Interviewer: What chemical problem does this site pose?

Designer: The target, a DUF2442 domain-containing protein from Gammaproteobacteria, offers hydrophobic side chains interspersed with polar backbone groups. An antibody has to cover that surface while compensating for the hydrogen bonds it displaces from water. All structures and outcomes here are computed predictions, with nothing measured experimentally.

Interviewer: The target sequence is: MTLPKVSTVIAKPGYILVLKFTDGKTGEVCIAESLHGPLFEPLRKPENFLLAAVDDFGAVYWPLPECNHTPDYAPDALYRMLG

The starting antibody Fv, with heavy (HC) and light (LC) chains each numbered sequentially, is: VH: QVQLVQSGAEVKKPGSSVKVSCKASGGSVSSTPVSWVRQAPGQGLEWMGWIFPDLDLTNYAQKFQGRVIITADESSNTAYMELNSLKSEDTAVYYCAKSDDELWKASGRHNALIFDIWGQGTMVTVSS VL: DIVLTQTPLSLPVSLGDQASISCRSSQSLLRGKDDSYLHWYLQKPGQSPKLLIYKASNRLSGVPDRFSGSGSGTDFTLKISRVEAEDLGVYFCSQSLTIQSMTFGAGTKLELK

This is the structural model for those sequences.
């Protein structure tokens, strides 16, 4: 079994990620309930959340300018959220 | 090499609508966003919005929200921009533009608007 | 909205001159530490805009190496080391920090003295 990989992410207002995976699966997830703690709290600011991108491993991450700690989100967790 | 070919020039009266087409060839209209950008005579460039057909997603610049409708027909590989309630200040050249798939991948991993592919432009003149 | 201010608005040159065009952003265009989402286009009369440089300093394939971009965050410069006749036209900077909004500078017209 291959691990899921995100190929495209578009962040929308309301803490929503629109996702396409390499297997062609698409959908939206709301991750508002995940935005706690020192790593993820900065993503509650819309200007930070909207920076969502996909890394070389197919995970979603946020390249924040001031942070030595880059938030990321495992692609298999996102895949399960789409159902 | 993707090409974008737009429909011909239009002359419209105030209060009417215009729908401009943008047909892609040599690549897909669907795999990266198609944006619409306009340029009034002697003026700069103004982004209007985009459609990302693979995600069934649209986004409009705030200035045009409520007046612009951007759609796509994947079977004909064509995007459309419709602008309603035309005024004389809507007289402009309307361009469709997109990233090639390779540039889209390179430009922050599929989430930045950078246009290496442009249609030829469609002049829309709004006059009474 | 992110405002881009270009200077100068008109740049008269002789062929062979070095030219320098500035673009300043009202907000930082950085993602992470290194990437600034500021891009440069050239529009020749009667033509569609043409991408020259993306992400501040990356020259698109086929663009001559006399074009160079520099800067980070809010201050950016496009330089042309030796202006040729084919370089004349209007230069626009643009920003695409997020996919939600895109803006352009007002343009700089590069023209013969």
């Amino acid at each position: 079994m291959t691990l899921p990989k995100v190929s495209t992410v578009i962040a929308k207002p309301g803490y929503i990620l629109v996702l396409k995976f390499t297997d062609g699966k698409t959908g939206e997830v709301c991750i508002a309930e995940s935005l706690h703690g020192p790593l993820f709290e900065p993503l509650r600011k819309p200007e930070n959340f909207l920076l969502a991108a996909v890394d070389d491993f197919g995970a979603v991450y946020w390249p924040l300018p001031e942070c030595n700690h880059t938030p990321d989100y495992a692609p298999d967790a996102l895949y399960r959220m789409l159902g | 090499q993707v090409q974008l070919v737009q429909s011909g020039a239009e002359v419209k009266k105030p209060g009417s609508s215009v729908k401009v087409s943008c047909k892609a060839s040599g690549g897909s209209v669907s795999s990266t966003p198609v944006s619409w950008v306009r340029q009034a005579p002697g003026q700069g460039l103004e982004w209007m919005g985009w459609i990302f057909p693979d995600l069934d997603l649209t986004n409009y610049a705030q200035k045009f929200q409520g007046r612009v409708i951007i759609t796509a027909d994947e079977s004909s590989n064509t995007a459309y921009m419709e602008l309603n309630s035309l005024k004389s200040e809507d007289t402009a050249v309307y361009y469709c533009a997109k990233s090639d798939d390779e540039l889209w991948k390179a430009s922050g991993r599929h989430n930045a608007l950078i246009f290496d592919i442009w249609g030829q432009g469609t002049m829309v003149t709004v006059s009474s | 909205d992110i405002v881009l201010t270009q200077t100068p608005l008109s740049l008269p040159v002789s062929l062979g001159d070095q030219a320098s065009i500035s673009c300043r952003s009202s907000q930082s265009l950085l993602r992470g530490k290194d990437d600034s989402y500021l891009h440069w286009y050239l529009q020749k009369p009667g033509q569609s805009p043409k991408l020259l440089i993306y992400k501040a300093s990356n020259r698109l394939s086929g663009v001559p190496d006399r074009f160079s971009g520099s800067g980070s965050g809010t201050d950016f410069t496009l330089k042309i080391s030796r202006v040729e006749a084919e370089d004349l036209g209007v230069y626009f900077c643009s920003q695409s920090l997020t996919i939600q909004s895109m803006t352009f500078g007002a343009g700089t017209k590069l023209e013969l003295k």

What happens with HC Arg109→Lys?

Designer: The arginine lies against target Val54 and forms a salt bridge with Asp56. The predicted effect is neutral, so the parent, our best design so far, stays. Lysine keeps both contacts and adds a backbone hydrogen bond with Val54, apparently doing much the same job.

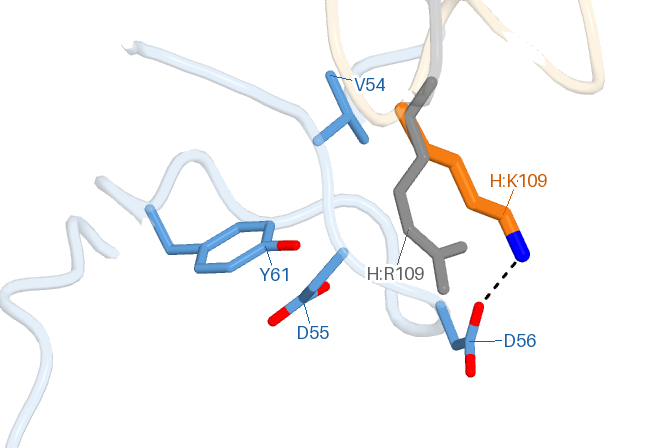
HC Arg109→Lys beside target Val54 and Asp56, with the old side chain gray, the new one orange and target residues blue. Here and below, any dashes link polar atoms that lie close in one sampled model; the text goes by what most predictions agree on, which may be fewer bonds.

Interviewer: And LC Gly32→Glu?

Designer: The glycine shares a backbone hydrogen bond with target Pro63. The prediction is essentially unchanged, and glycine stays. Glutamate loses that bond but touches Pro63 and hydrogen-bonds to target Tyr61, perhaps an even trade.

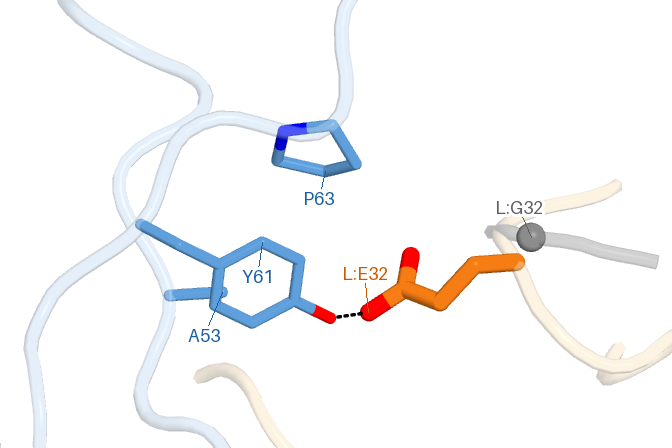
LC Gly32→Glu near target Tyr61 and Pro63, with the old binder overlaid on the new pose.

Interviewer: What about HC Arg109→Tyr?

Designer: This replaces the side chain contacting target Val54 and Asp56. The predicted effect is neutral, leaving the parent in place. Tyrosine only grazes target Ala53 and Val54, and the salt bridge disappears, suggesting that this charge pair contributes little.

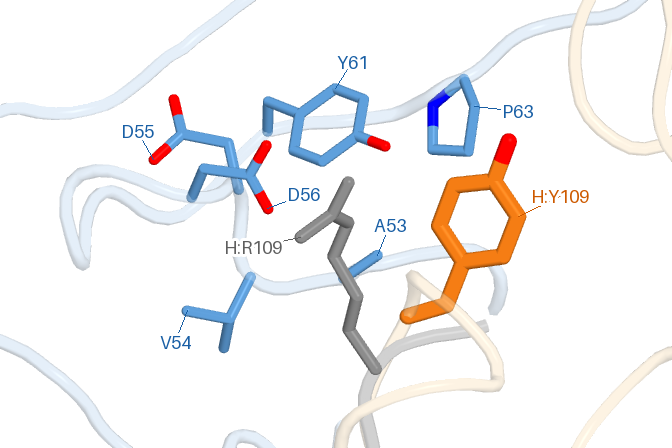
HC Arg109→Tyr near target Ala53, Val54 and Asp56.

Interviewer: How does HC Asn111→His fare?

Designer: The asparagine hydrogen-bonds to the backbone of target Ala52. Here the predicted effect is negative, and the mutation is dropped. Histidine instead bonds to the backbone of target Ser7 and rests against Thr8. Its larger ring may seat the loop less comfortably.

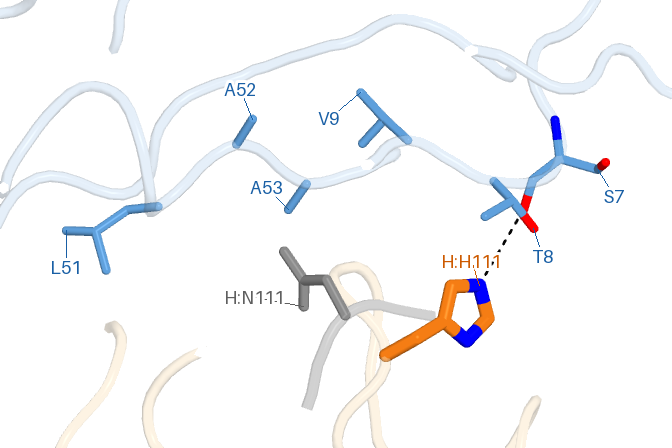
HC Asn111→His with target Ser7, Thr8 and Ala52.

Interviewer: And next door, HC His110→Ser?

Designer: That histidine only brushes target Ser7 and Thr8. The predicted effect is positive, and this design becomes the parent. Serine hydrogen-bonds to the backbones of target Val9 and Ala52 and sits against Val9. A small polar residue can probably approach closely enough to link two stretches of target that the ring could not.

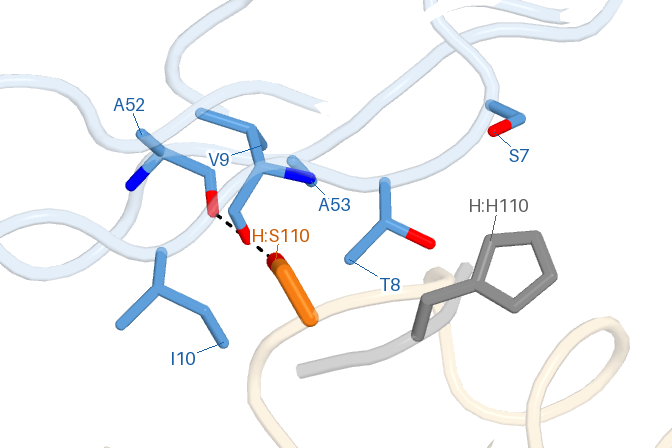
HC His110→Ser with target Ser7, Thr8, Val9 and Ala52.

Interviewer: What does HC Asn111→Gly do on that parent?

Designer: The asparagine now merely skims target Leu50 through Ala53. Removing its side chain has a neutral predicted effect, and the mutation is not kept. Glycine makes slight contact with target Ile10, while HC Trp104 gains packing and a hydrogen bond at target Thr8. With HC Ser110 present, the asparagine seems dispensable.

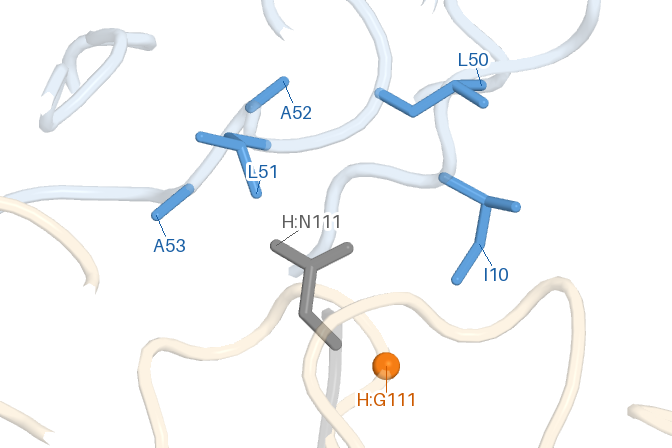
HC Asn111→Gly near target Ile10 and Leu50 through Ala53.

Interviewer: What comes of LC Gln100→Tyr?

Designer: The glutamine hydrogen-bonds to the backbone of target Ala11 and leans on Leu50. The mutation has a positive predicted effect and joins HC Ser110 in the parent. Tyrosine preserves both interactions and also packs against Ala11. Its ring likely covers more of this nonpolar patch without sacrificing the hydrogen bond.

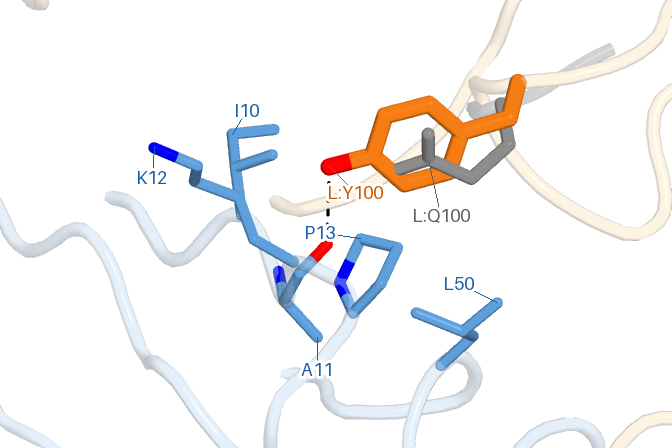
LC Gln100→Tyr beside target Ala11 and Leu50.

Interviewer: How about LC Gly32→Val?

Designer: Glycine still has its backbone bond with target Pro63. The predicted effect is negative, so the parent stands. Valine touches Pro63 without that bond. LC Arg31 also loses its hydrogen bond to target Ala52, and LC Leu97 leaves target Leu51, so the branched side chain may disturb its neighbors.

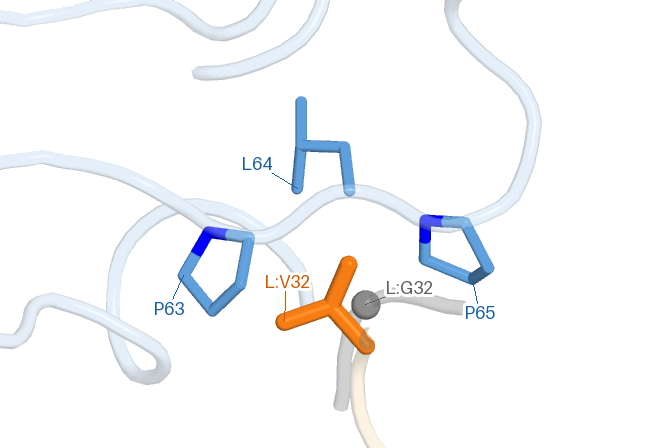
LC Gly32→Val near target Pro63, Leu64 and Pro65.

Interviewer: And HC Leu55→Asn?

Designer: The leucine lies across target Ile10 and Val18. The predicted effect is strongly negative, and leucine stays. Asparagine reaches only Val18, and HC Trp104 also loses contact with Ile10. A polar amide is probably poor cover for these hydrophobic strand residues.

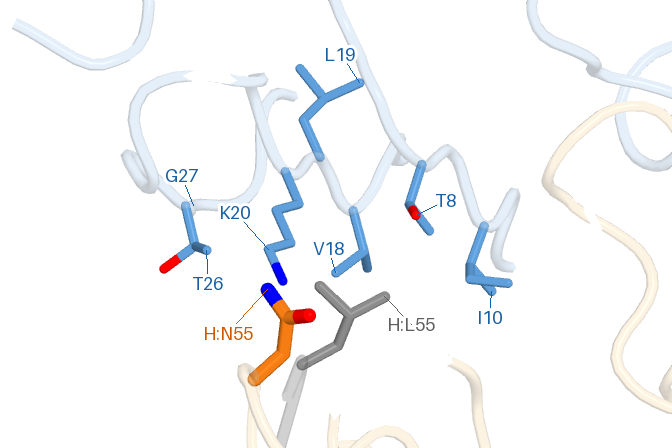
HC Leu55→Asn with target Ile10, Val18 and Lys20.

Interviewer: What about HC Leu55→Ile?

Designer: Again the original contacts are target Ile10 and Val18. This design shows a negative predicted effect and is set aside. Isoleucine touches both, but HC Leu57 comes away from Val18. Shape seems to matter as well as hydrophobicity, since the mutation only moves a branch closer to the backbone.

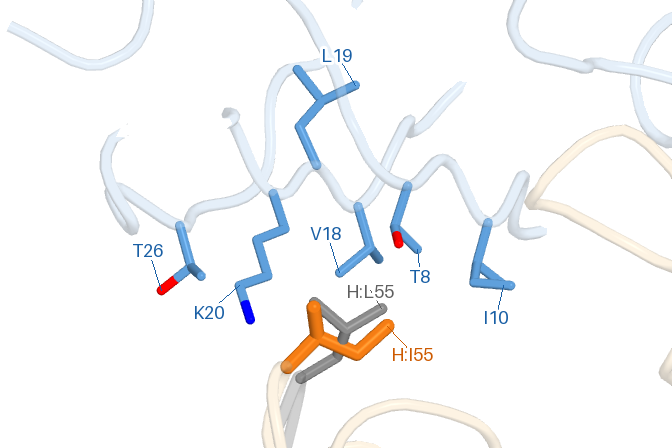
HC Leu55→Ile beside target Ile10 and Val18.

Interviewer: How does LC Tyr100→Lys turn out?

Designer: Tyrosine covers target Ala11 and Leu50 and bonds to the Ala11 backbone. A large negative effect is predicted, so tyrosine remains. Lysine retains only a glancing contact with Leu50, and HC Trp104 loses target Ile10. A flexible, charged side chain likely gains little from this nonpolar patch.

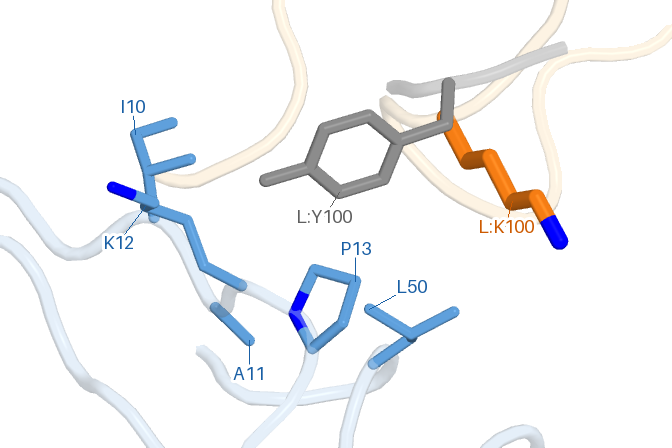
LC Tyr100→Lys near target Ile10, Ala11 and Leu50.

Interviewer: And LC Tyr100→Ile?

Designer: This replaces the same ring on target Ala11 and Leu50. The predicted effect is negative, and the parent is unchanged. Isoleucine keeps Leu50, which LC Thr98 now also touches, but the Ala11 interactions vanish, as does the contact between HC Trp104 and target Ile10. Hydrophobic packing seems to replace only part of what tyrosine supplies.

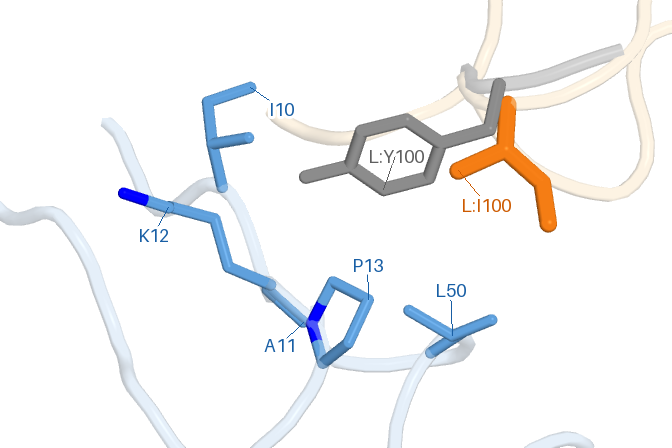
LC Tyr100→Ile with target Ile10, Ala11 and Leu50.

Interviewer: What happens with LC Ile99→Gln?

Designer: The isoleucine rests against target Ile10. The effect is predicted to be strongly negative, and the mutation is discarded. Glutamine still touches Ile10, but contacts rearrange elsewhere. Despite some gains, HC Leu55 loses Ile10, and HC Arg109 loses target Ser7 and its backbone bond with Val9. Burying an amide against a hydrophobic side chain may be costly enough to shift the whole fit.

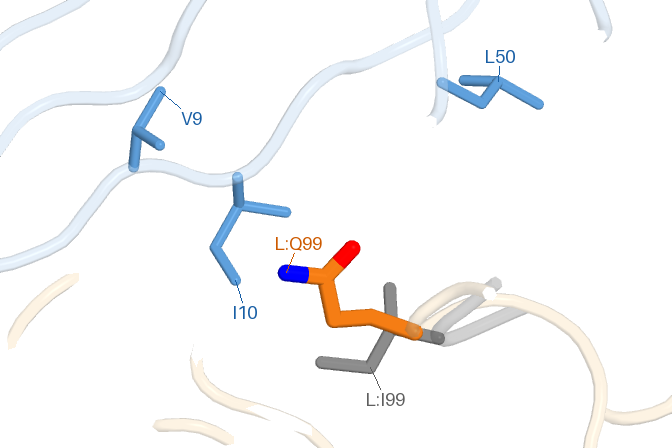
LC Ile99→Gln near target Val9, Ile10 and Leu50.

Interviewer: What about LC Gly32→Ser?

Designer: The starting point is glycine's backbone bond with target Pro63. The predicted effect is neutral, so glycine is retained. Serine exchanges the bond for packing on Pro63. LC Lys33 gains target Pro65, while light-chain contacts with target Leu50 and Leu51 are lost. As with glutamate, the bond appears replaceable.

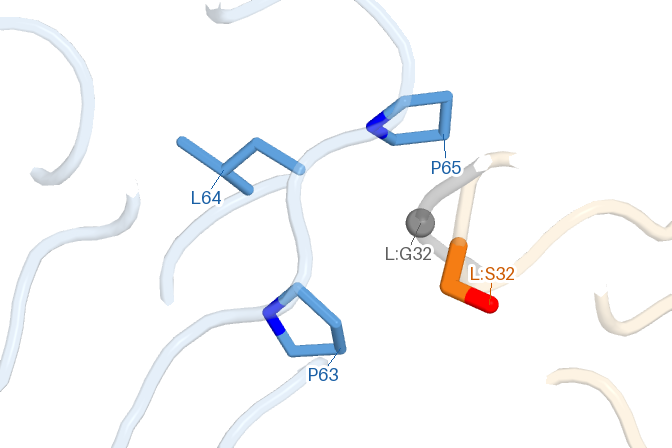
LC Gly32→Ser beside target Pro63 and Pro65.

Interviewer: And LC Gly32→Tyr?

Designer: The same glycine, bonded to target Pro63, gives way to a ring. The predicted effect comes out negative, and the parent holds. Tyrosine keeps the bond and adds packing on Pro63, yet LC Arg31 loses its bond to target Ala52, and HC Ser110 loses target Ala53. Valine costs that Ala52 bond too, so bulky, largely nonpolar residues here may displace nearby contacts.

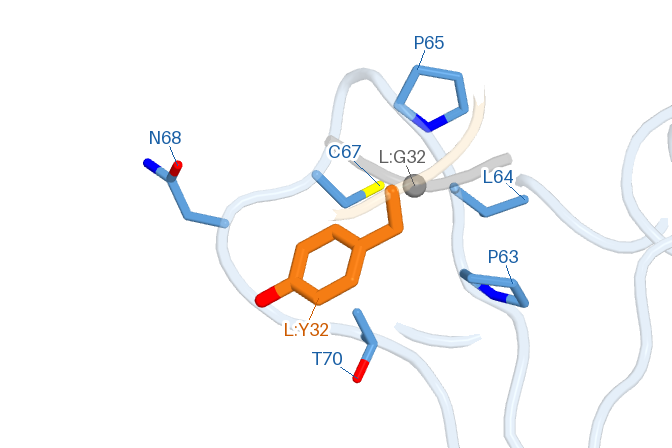
LC Gly32→Tyr near target Pro63, Pro65 and Asn68.

Interviewer: How does HC Leu55→Val fare?

Designer: Leucine spans target Ile10 and Val18. Shortening it has a negative predicted effect, so leucine is kept. Valine contacts only Val18, and LC Arg31 loses its bonds to the backbones of target Leu51 and Ala52. Valine probably lacks the reach, though the local contacts do not explain those distant losses.

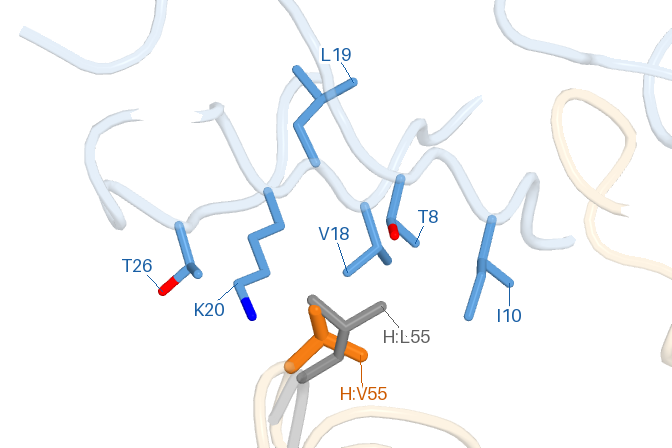
HC Leu55→Val with target Ile10, Val18 and Lys20.

Interviewer: Which design is best overall?

Designer: The one carrying HC His110→Ser and LC Gln100→Tyr. Its predicted effect relative to the start is strongly positive, and its interface is modelled with confidence. Its sequence is: VH: QVQLVQSGAEVKKPGSSVKVSCKASGGSVSSTPVSWVRQAPGQGLEWMGWIFPDLDLTNYAQKFQGRVIITADESSNTAYMELNSLKSEDTAVYYCAKSDDELWKASGRSNALIFDIWGQGTMVTVSS VL: DIVLTQTPLSLPVSLGDQASISCRSSQSLLRGKDDSYLHWYLQKPGQSPKLLIYKASNRLSGVPDRFSGSGSGTDFTLKISRVEAEDLGVYFCSQSLTIYSMTFGAGTKLELK

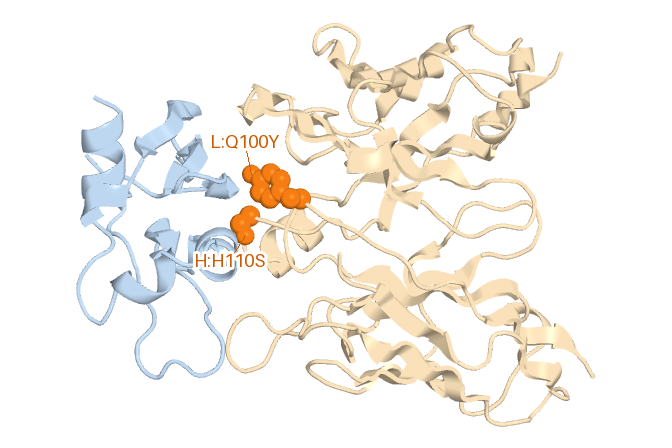
The final complex, with the target pale blue, the binder pale orange, and HC Ser110 and LC Tyr100 as orange spheres.

Interviewer: So what does this target want from a binder?

Designer: The predictions favor hydrophobic cover for target Ile10 and Val18, with hydrogen bonds to the surrounding backbone. HC Phe52, Leu55, Leu57 and Trp104 and LC Ile99 converge on Ile10. Among the residues tried, leucine is preferred at HC 55 and isoleucine at LC 99.

They also favor a small polar serine at HC 110, against target Val9 and bonded to the Ala52 backbone, and tyrosine at LC 100, which covers target Ala11 and Leu50 while hydrogen-bonding to Ala11. LC Arg31 adds bonds to the backbones of target Leu51 and Ala52.

HC 109 tolerates lysine or tyrosine in the starting design, and LC 32 accepts glycine, serine or glutamate in the parents where they appear. The changes to avoid, by these predictions, are valine or tyrosine at LC 32, histidine at HC 111, beta-branched residues at HC 55 or LC 100, and above all an amide at HC 55 or LC 99, or lysine at LC 100.